The target is Replication factor A protein 3 from Spathaspora, possibly a single domain of it.

Target sequence: MTKLILEPGRLNIEFPNASVSKVYRVRIIGQVITYIPDESSLILGSVPTISSEATQEETLKINIFNQLANLSGNVLRKGAIVSVEGFYDGNDVSVVDIYEINGMNLSHENMKMLQSLNHLESLNK

Starting minibinder sequence: SLSEKLKKFLEPVVTAFRAIHRKPDLEYEYEWEYDDDGKRVAYVRIFDVKNKGEPEYEFTLKPKYIQ

All structures and binding effects described here, however plausible, are computed rather than measured.

The first mutant, Val13Ile/Phe59Pro, has much lower predicted affinity than the starting design, which remains the template. In the template, Val13 of the binder's first helix rests against target Met113 and Leu114, and Phe59 of its third strand meets target Leu117. The mutant cannot be placed reliably on the target. Proline removes both an aromatic ring and a backbone NH, so it may disrupt the strand, although the bulkier isoleucine could also contribute.

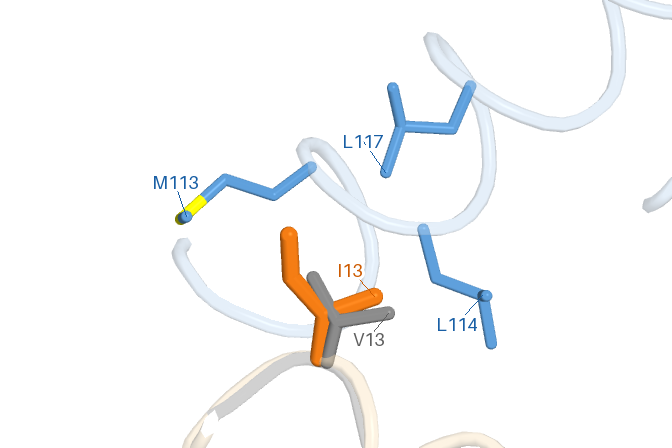
Val13Ile beside target Met113, Leu114 and Leu117, with the old side chain gray, the new one orange and target residues blue. Throughout, dashed lines are the polar contacts of just the one model drawn; the text goes by what most predictions agree on, which may be fewer bonds.

Pro12Leu/Val13Phe lowers predicted affinity. Leu12 keeps proline's contact with target Met113, while Phe13 leaves Met113 and lies against Leu114 and Leu117. Farther away, binder Tyr65 loses target Leu120 and Phe59 gains it. The large ring may alter how the helix sits, but its effect cannot be separated from the leucine's.

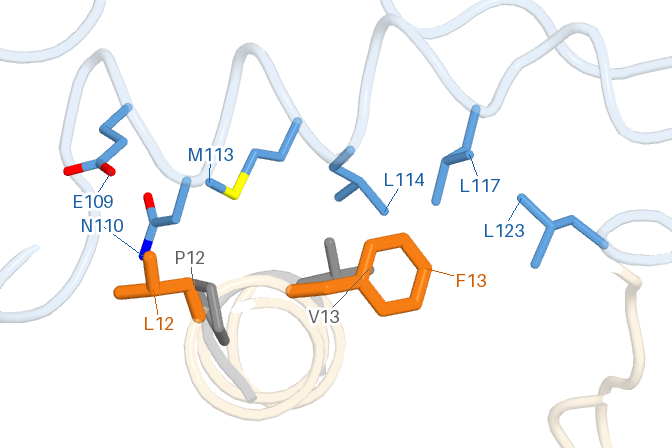
Val13Phe and Pro12Leu near target Asn110, Met113, Leu114 and Leu117.

With Ala16Leu/Arg22Lys, predicted affinity falls sharply, and no dependable binding arrangement emerges. The template's Ala16 fits against target Asn110 and Leu114, where leucine may be too large. Arg22, in the loop after the binder helix, lies along target Tyr99, and lysine lacks its flat guanidinium group.

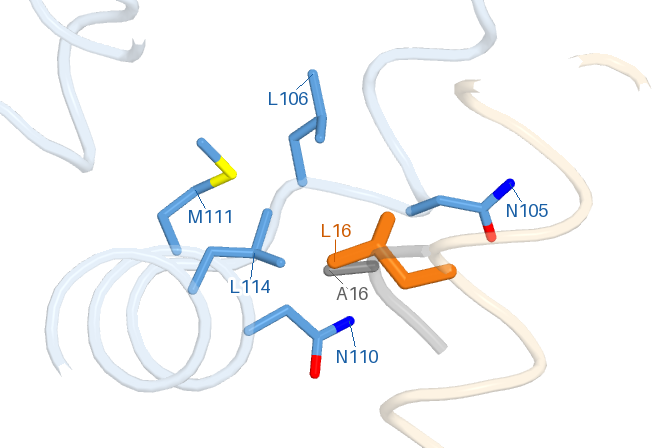
Ala16Leu near target Leu106, Asn110, Met111 and Leu114.

Predicted affinity is higher for Pro12Lys/Phe59Trp, which becomes the template. Lys12 still touches target Met113 and should suit a helix better than proline. Trp59 retains target Leu117 and extends its larger ring to Glu121. The binder also shifts: its Ile20 trades target Leu114 for Leu4 and gains a backbone hydrogen bond to Arg27, while its Arg22 forms a salt bridge with target Asp97. The benefit may therefore be spread across the interface.

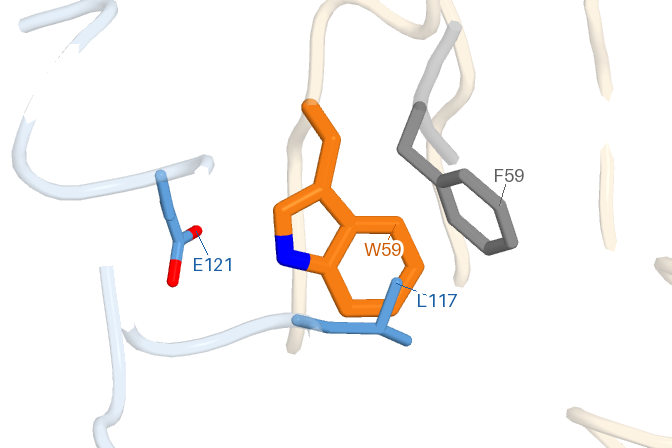
Phe59Trp beside target Leu117 and Glu121.

Glu56Arg/Tyr65Asp raises predicted affinity again and is carried forward. The contacts do not explain why. Position 56, in the third strand, gives up a salt bridge with target Arg25 and finds no lasting partner, and Asp65 only grazes the target Leu120 that tyrosine lay against.

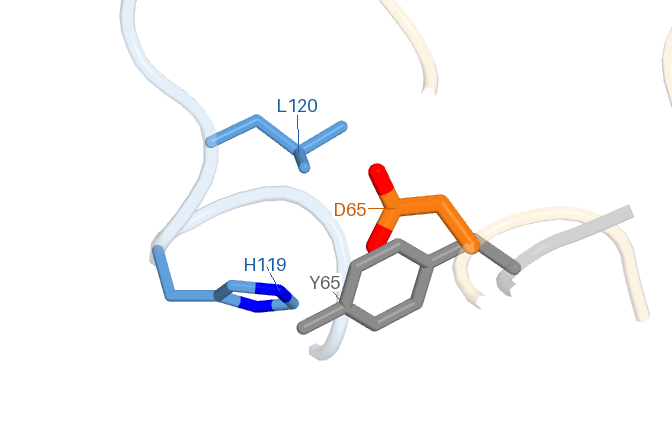
Tyr65Asp near target His119 and Leu120.

The mutant Phe17Trp/Trp59Phe has lower predicted affinity. Either ring at helix position 17 contacts target Leu114. At position 59, however, the template's tryptophan now spans target Met1, Leu117 and Leu120, whereas phenylalanine reaches only Leu120. Together with the earlier gain, this suggests that the larger ring is useful here.

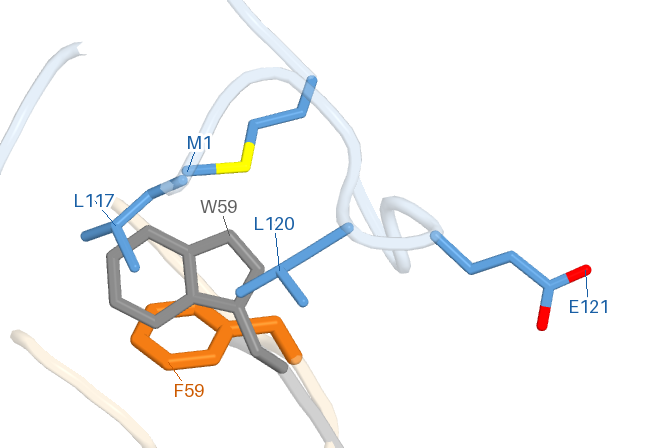
Trp59Phe with target Met1, Leu117, Leu120 and Glu121.

A large drop in predicted affinity follows Arg22Pro/Leu61Val, whose position on the target is uncertain. In the template, Arg22 pairs with target Asp97, hydrogen-bonds to the backbone of Ile98, and both lies against Tyr99 and bonds to it through its own backbone. Proline has neither the charge nor the hydrogen-bond donors for this role. Shortening Leu61, in the third strand, may also weaken its contact with target Leu120.

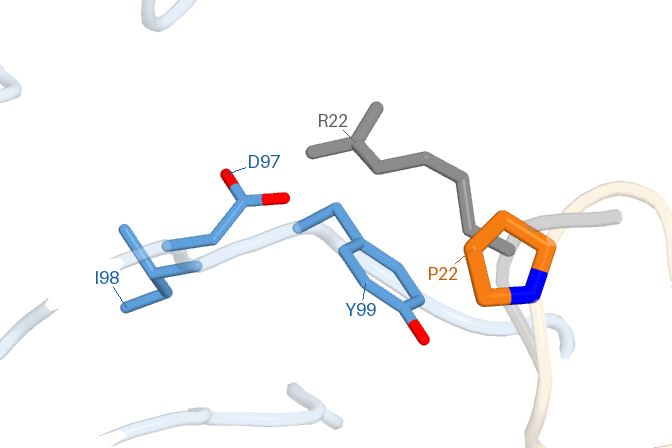
Arg22Pro beside target Asp97, Ile98 and Tyr99.

For Phe17Ile/Ile20Tyr, predicted affinity is much lower. Ile17 preserves the contact with target Leu114. At the end of the binder helix, Ile20 nestles among target Arg27, Ile29, Ile101 and Met111, with its backbone hydrogen-bonded to Arg27, Ser83 and Tyr99. Tyrosine adds contacts with Leu4 and Leu114 but keeps only the bond to Tyr99. Its bulk probably displaces the backbone, showing that a side chain can touch more of the target yet fit less well.

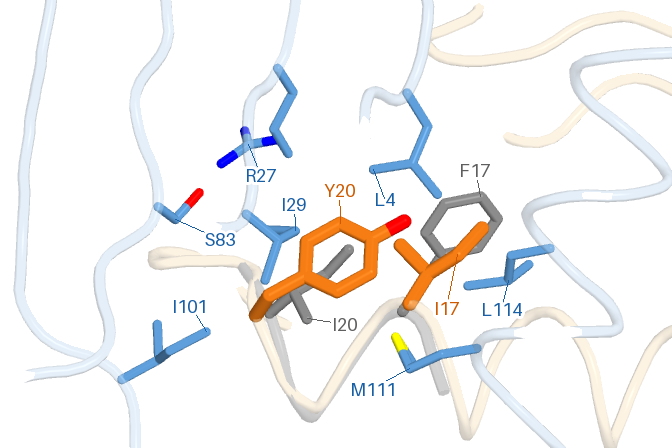
Ile20Tyr and Phe17Ile among target Leu4, Arg27, Ile29, Ser83, Ile101, Met111 and Leu114.

Tyr43Glu/Thr60Ile gives higher predicted affinity and becomes the new template. Glu43, in the second strand, keeps tyrosine's contact with target Leu123. Thr60 only brushed target Glu121 and Leu123, whereas Ile60 rests against both and forms a backbone-to-backbone hydrogen bond with Glu121. Isoleucine favors strands and offers more nonpolar surface, so it plausibly helps secure the target's C-terminal tail. Binder Arg45 also reaches Leu123, and binder Phe9 gains target Leu117.

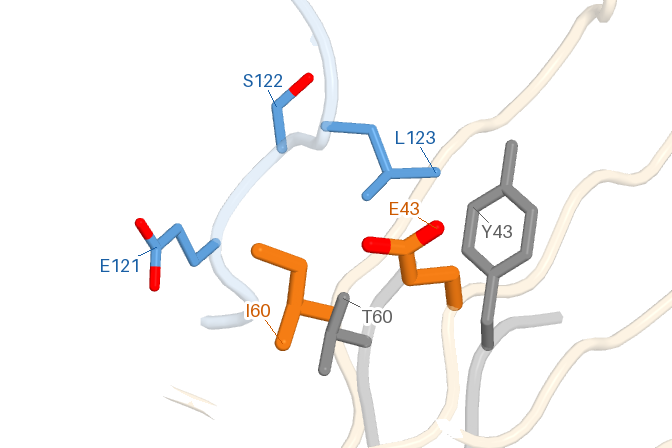
Thr60Ile and Tyr43Glu beside target Glu121, Ser122 and Leu123.

Predicted affinity is far lower with His21Asp/Tyr28Phe. In the binder loop, His21 lies against target Arg27 and hydrogen-bonds to it. Aspartate substitutes a salt bridge, but the close packing disappears, as does the backbone bond from binder Ile20 to target Ser83. Binder position 28, in the first strand, has no persistent target contact with either ring.

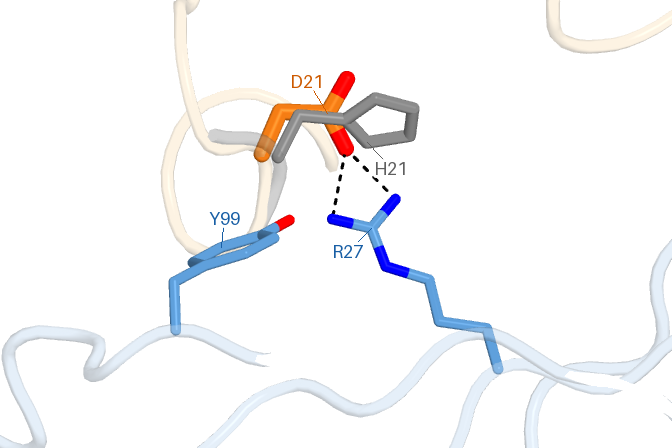
His21Asp beside target Arg27 and Tyr99.

His21Asp/Lys39Asn also lowers predicted affinity, though less severely. Binder position 39, in the second strand, makes no sustained contact before or after. Asp21 again pairs with target Arg27, and the Ile20 bond to target Ser83 again disappears. The repetition points to aspartate as a liability: its charge apparently cannot replace the fit of histidine.

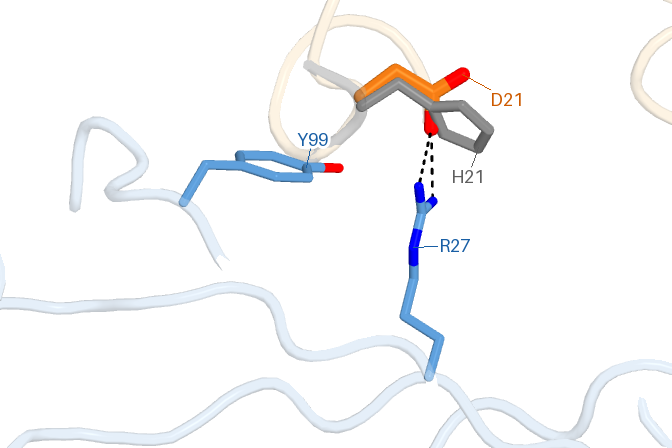
His21Asp, here in the Lys39Asn mutant, near target Arg27 and Tyr99.

Val13Ala/Arg56Glu is lower in predicted affinity than the template. Valine bridges target Met113 and Leu117, but alanine reaches only Met113. Glu56 replaces an arginine lying close to the like-charged target Arg25 and Arg27, restores the Arg25 salt bridge, and adds a backbone bond with target Thr2. These apparent gains may be outweighed by lost packing, which includes binder Glu43 and Arg45 leaving target Leu123.

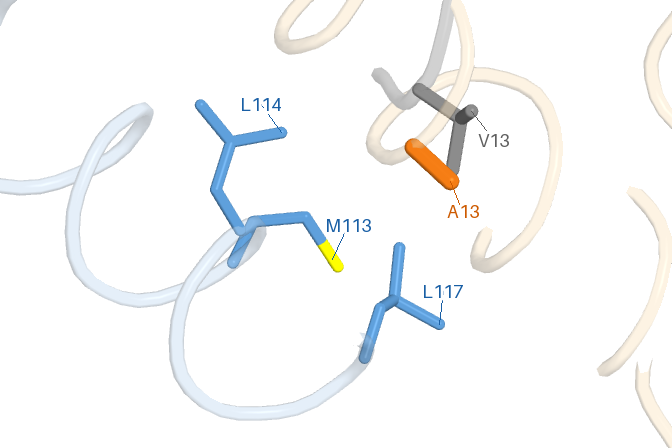
Val13Ala near target Met113, Leu114 and Leu117.

Ala19Val/Arg56Glu reduces predicted affinity greatly. This time Glu56 has no stable partner. Helix position 19 moves from target Asn105 to Leu106, while binder Lys12, Val13 and Ala16 lose target Met113, Leu117 and Asn110, respectively. The branched valine may be levering the helix out of place, though the glutamate could share responsibility.

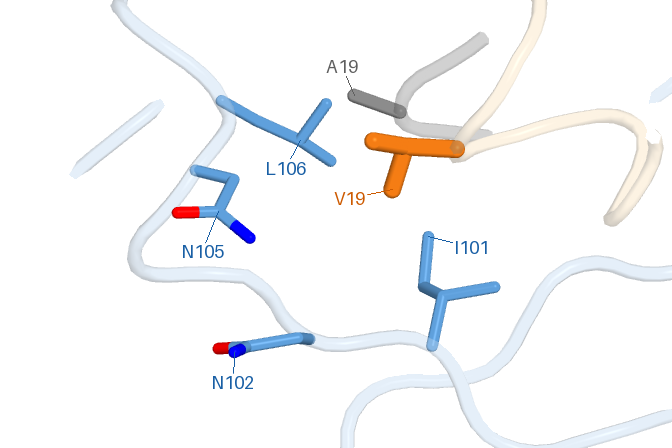
Ala19Val near target Ile101, Asn102, Asn105 and Leu106.

Predicted affinity is essentially unchanged by Phe17Leu/Lys62Arg, and the template is retained. Leu17 maintains the contact with target Leu114, suggesting that an aromatic ring is not essential there. In the loop after the third strand, Arg62 forms a salt bridge with target Glu121 that lysine did not, while binder Gln67 loses its hydrogen bond to target Ser116.

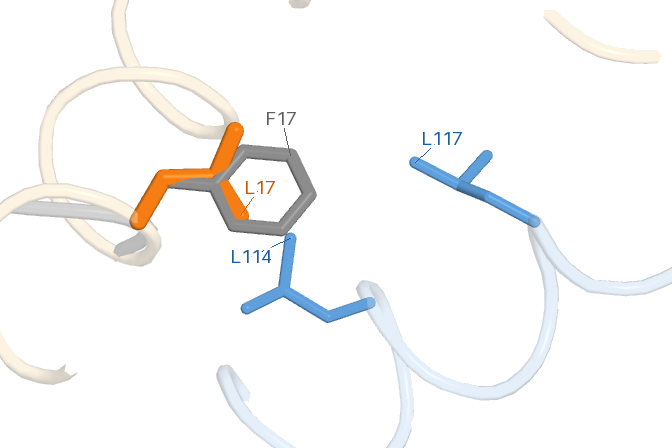
Phe17Leu beside target Leu114 and Leu117.

The mutant Phe9Leu/Phe17Tyr has much lower predicted affinity. Phe9, in the helix, covers target Met113 and Leu117, whereas leucine scarcely reaches Leu117. Tyr17 still meets target Leu114 but brings a hydroxyl toward a nonpolar surface. Either change could unsettle the helix. Binder Lys12 gains a salt bridge with target Glu109, but Arg22 loses its own with target Asp97.

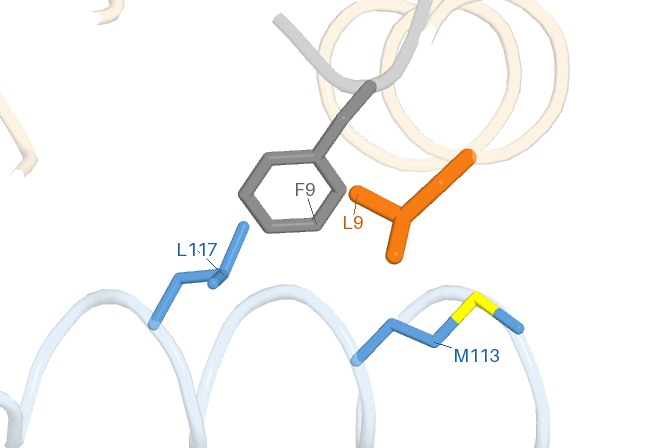
Phe9Leu near target Met113 and Leu117.

With Ala16Met/Arg22Lys, predicted affinity drops steeply. Met16 adds target Met113 to alanine's contacts, yet binder Phe9 loses target Leu117 and Ala19 loses target Asn105, which suggests crowding. Lys22 keeps the interactions with target Asp97 and Tyr99 but not the bond to the Ile98 backbone. Both mutants that enlarge Ala16 also carry Arg22Lys, so the two effects remain entangled.

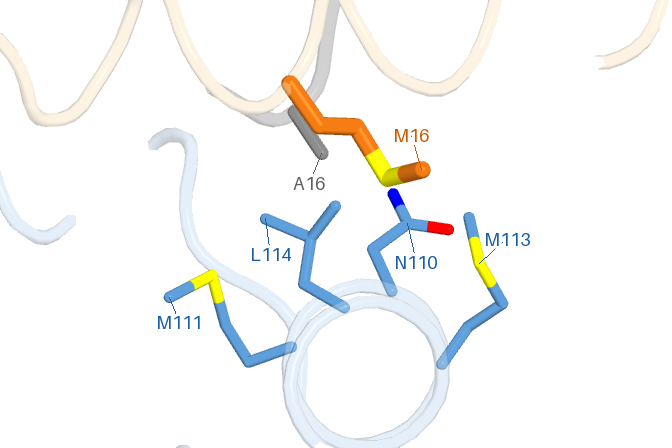
Ala16Met among target Asn110, Met111, Met113 and Leu114.

The best design is therefore the template carrying Pro12Lys/Tyr43Glu/Glu56Arg/Phe59Trp/Thr60Ile/Tyr65Asp. Its interface is modelled with confidence, and its predicted affinity is far higher than that of the starting design.

Final sequence: SLSEKLKKFLEKVVTAFRAIHRKPDLEYEYEWEYDDDGKRVAEVRIFDVKNKGEPRYEWILKPKDIQ

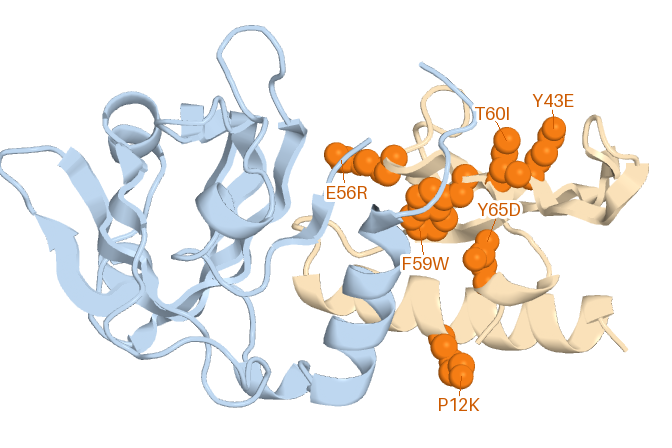
The whole final complex, with the target pale blue, the binder pale orange and side chains that differ from the start shown as orange spheres.

Bearing in mind that every mutation was tested in a pair, the predictions favor a binder with a closely fitted nonpolar helix face against target Met113, Leu114 and Leu117. That means phenylalanine at binder position 9, valine at 13, phenylalanine or leucine at 17, and small alanines at 16 and 19. They favor Ile20 with its backbone bonds intact, His21 against target Arg27, and Arg22 engaging target Asp97, Ile98 and Tyr99. Along the third strand, they favor large hydrophobic side chains, with Trp59, Ile60 and Leu61 holding the target from Leu117 to Leu123.

They argue against proline at binder positions 22 and 59, extra bulk at 13, 16, 19 and 20, and smaller side chains at 9, 13 and 59. Acidic residues at 21 and 56 also appear unhelpful despite the nearby target arginines. On this target, predicted affinity seems to depend more on close packing and backbone hydrogen bonds than on added salt bridges.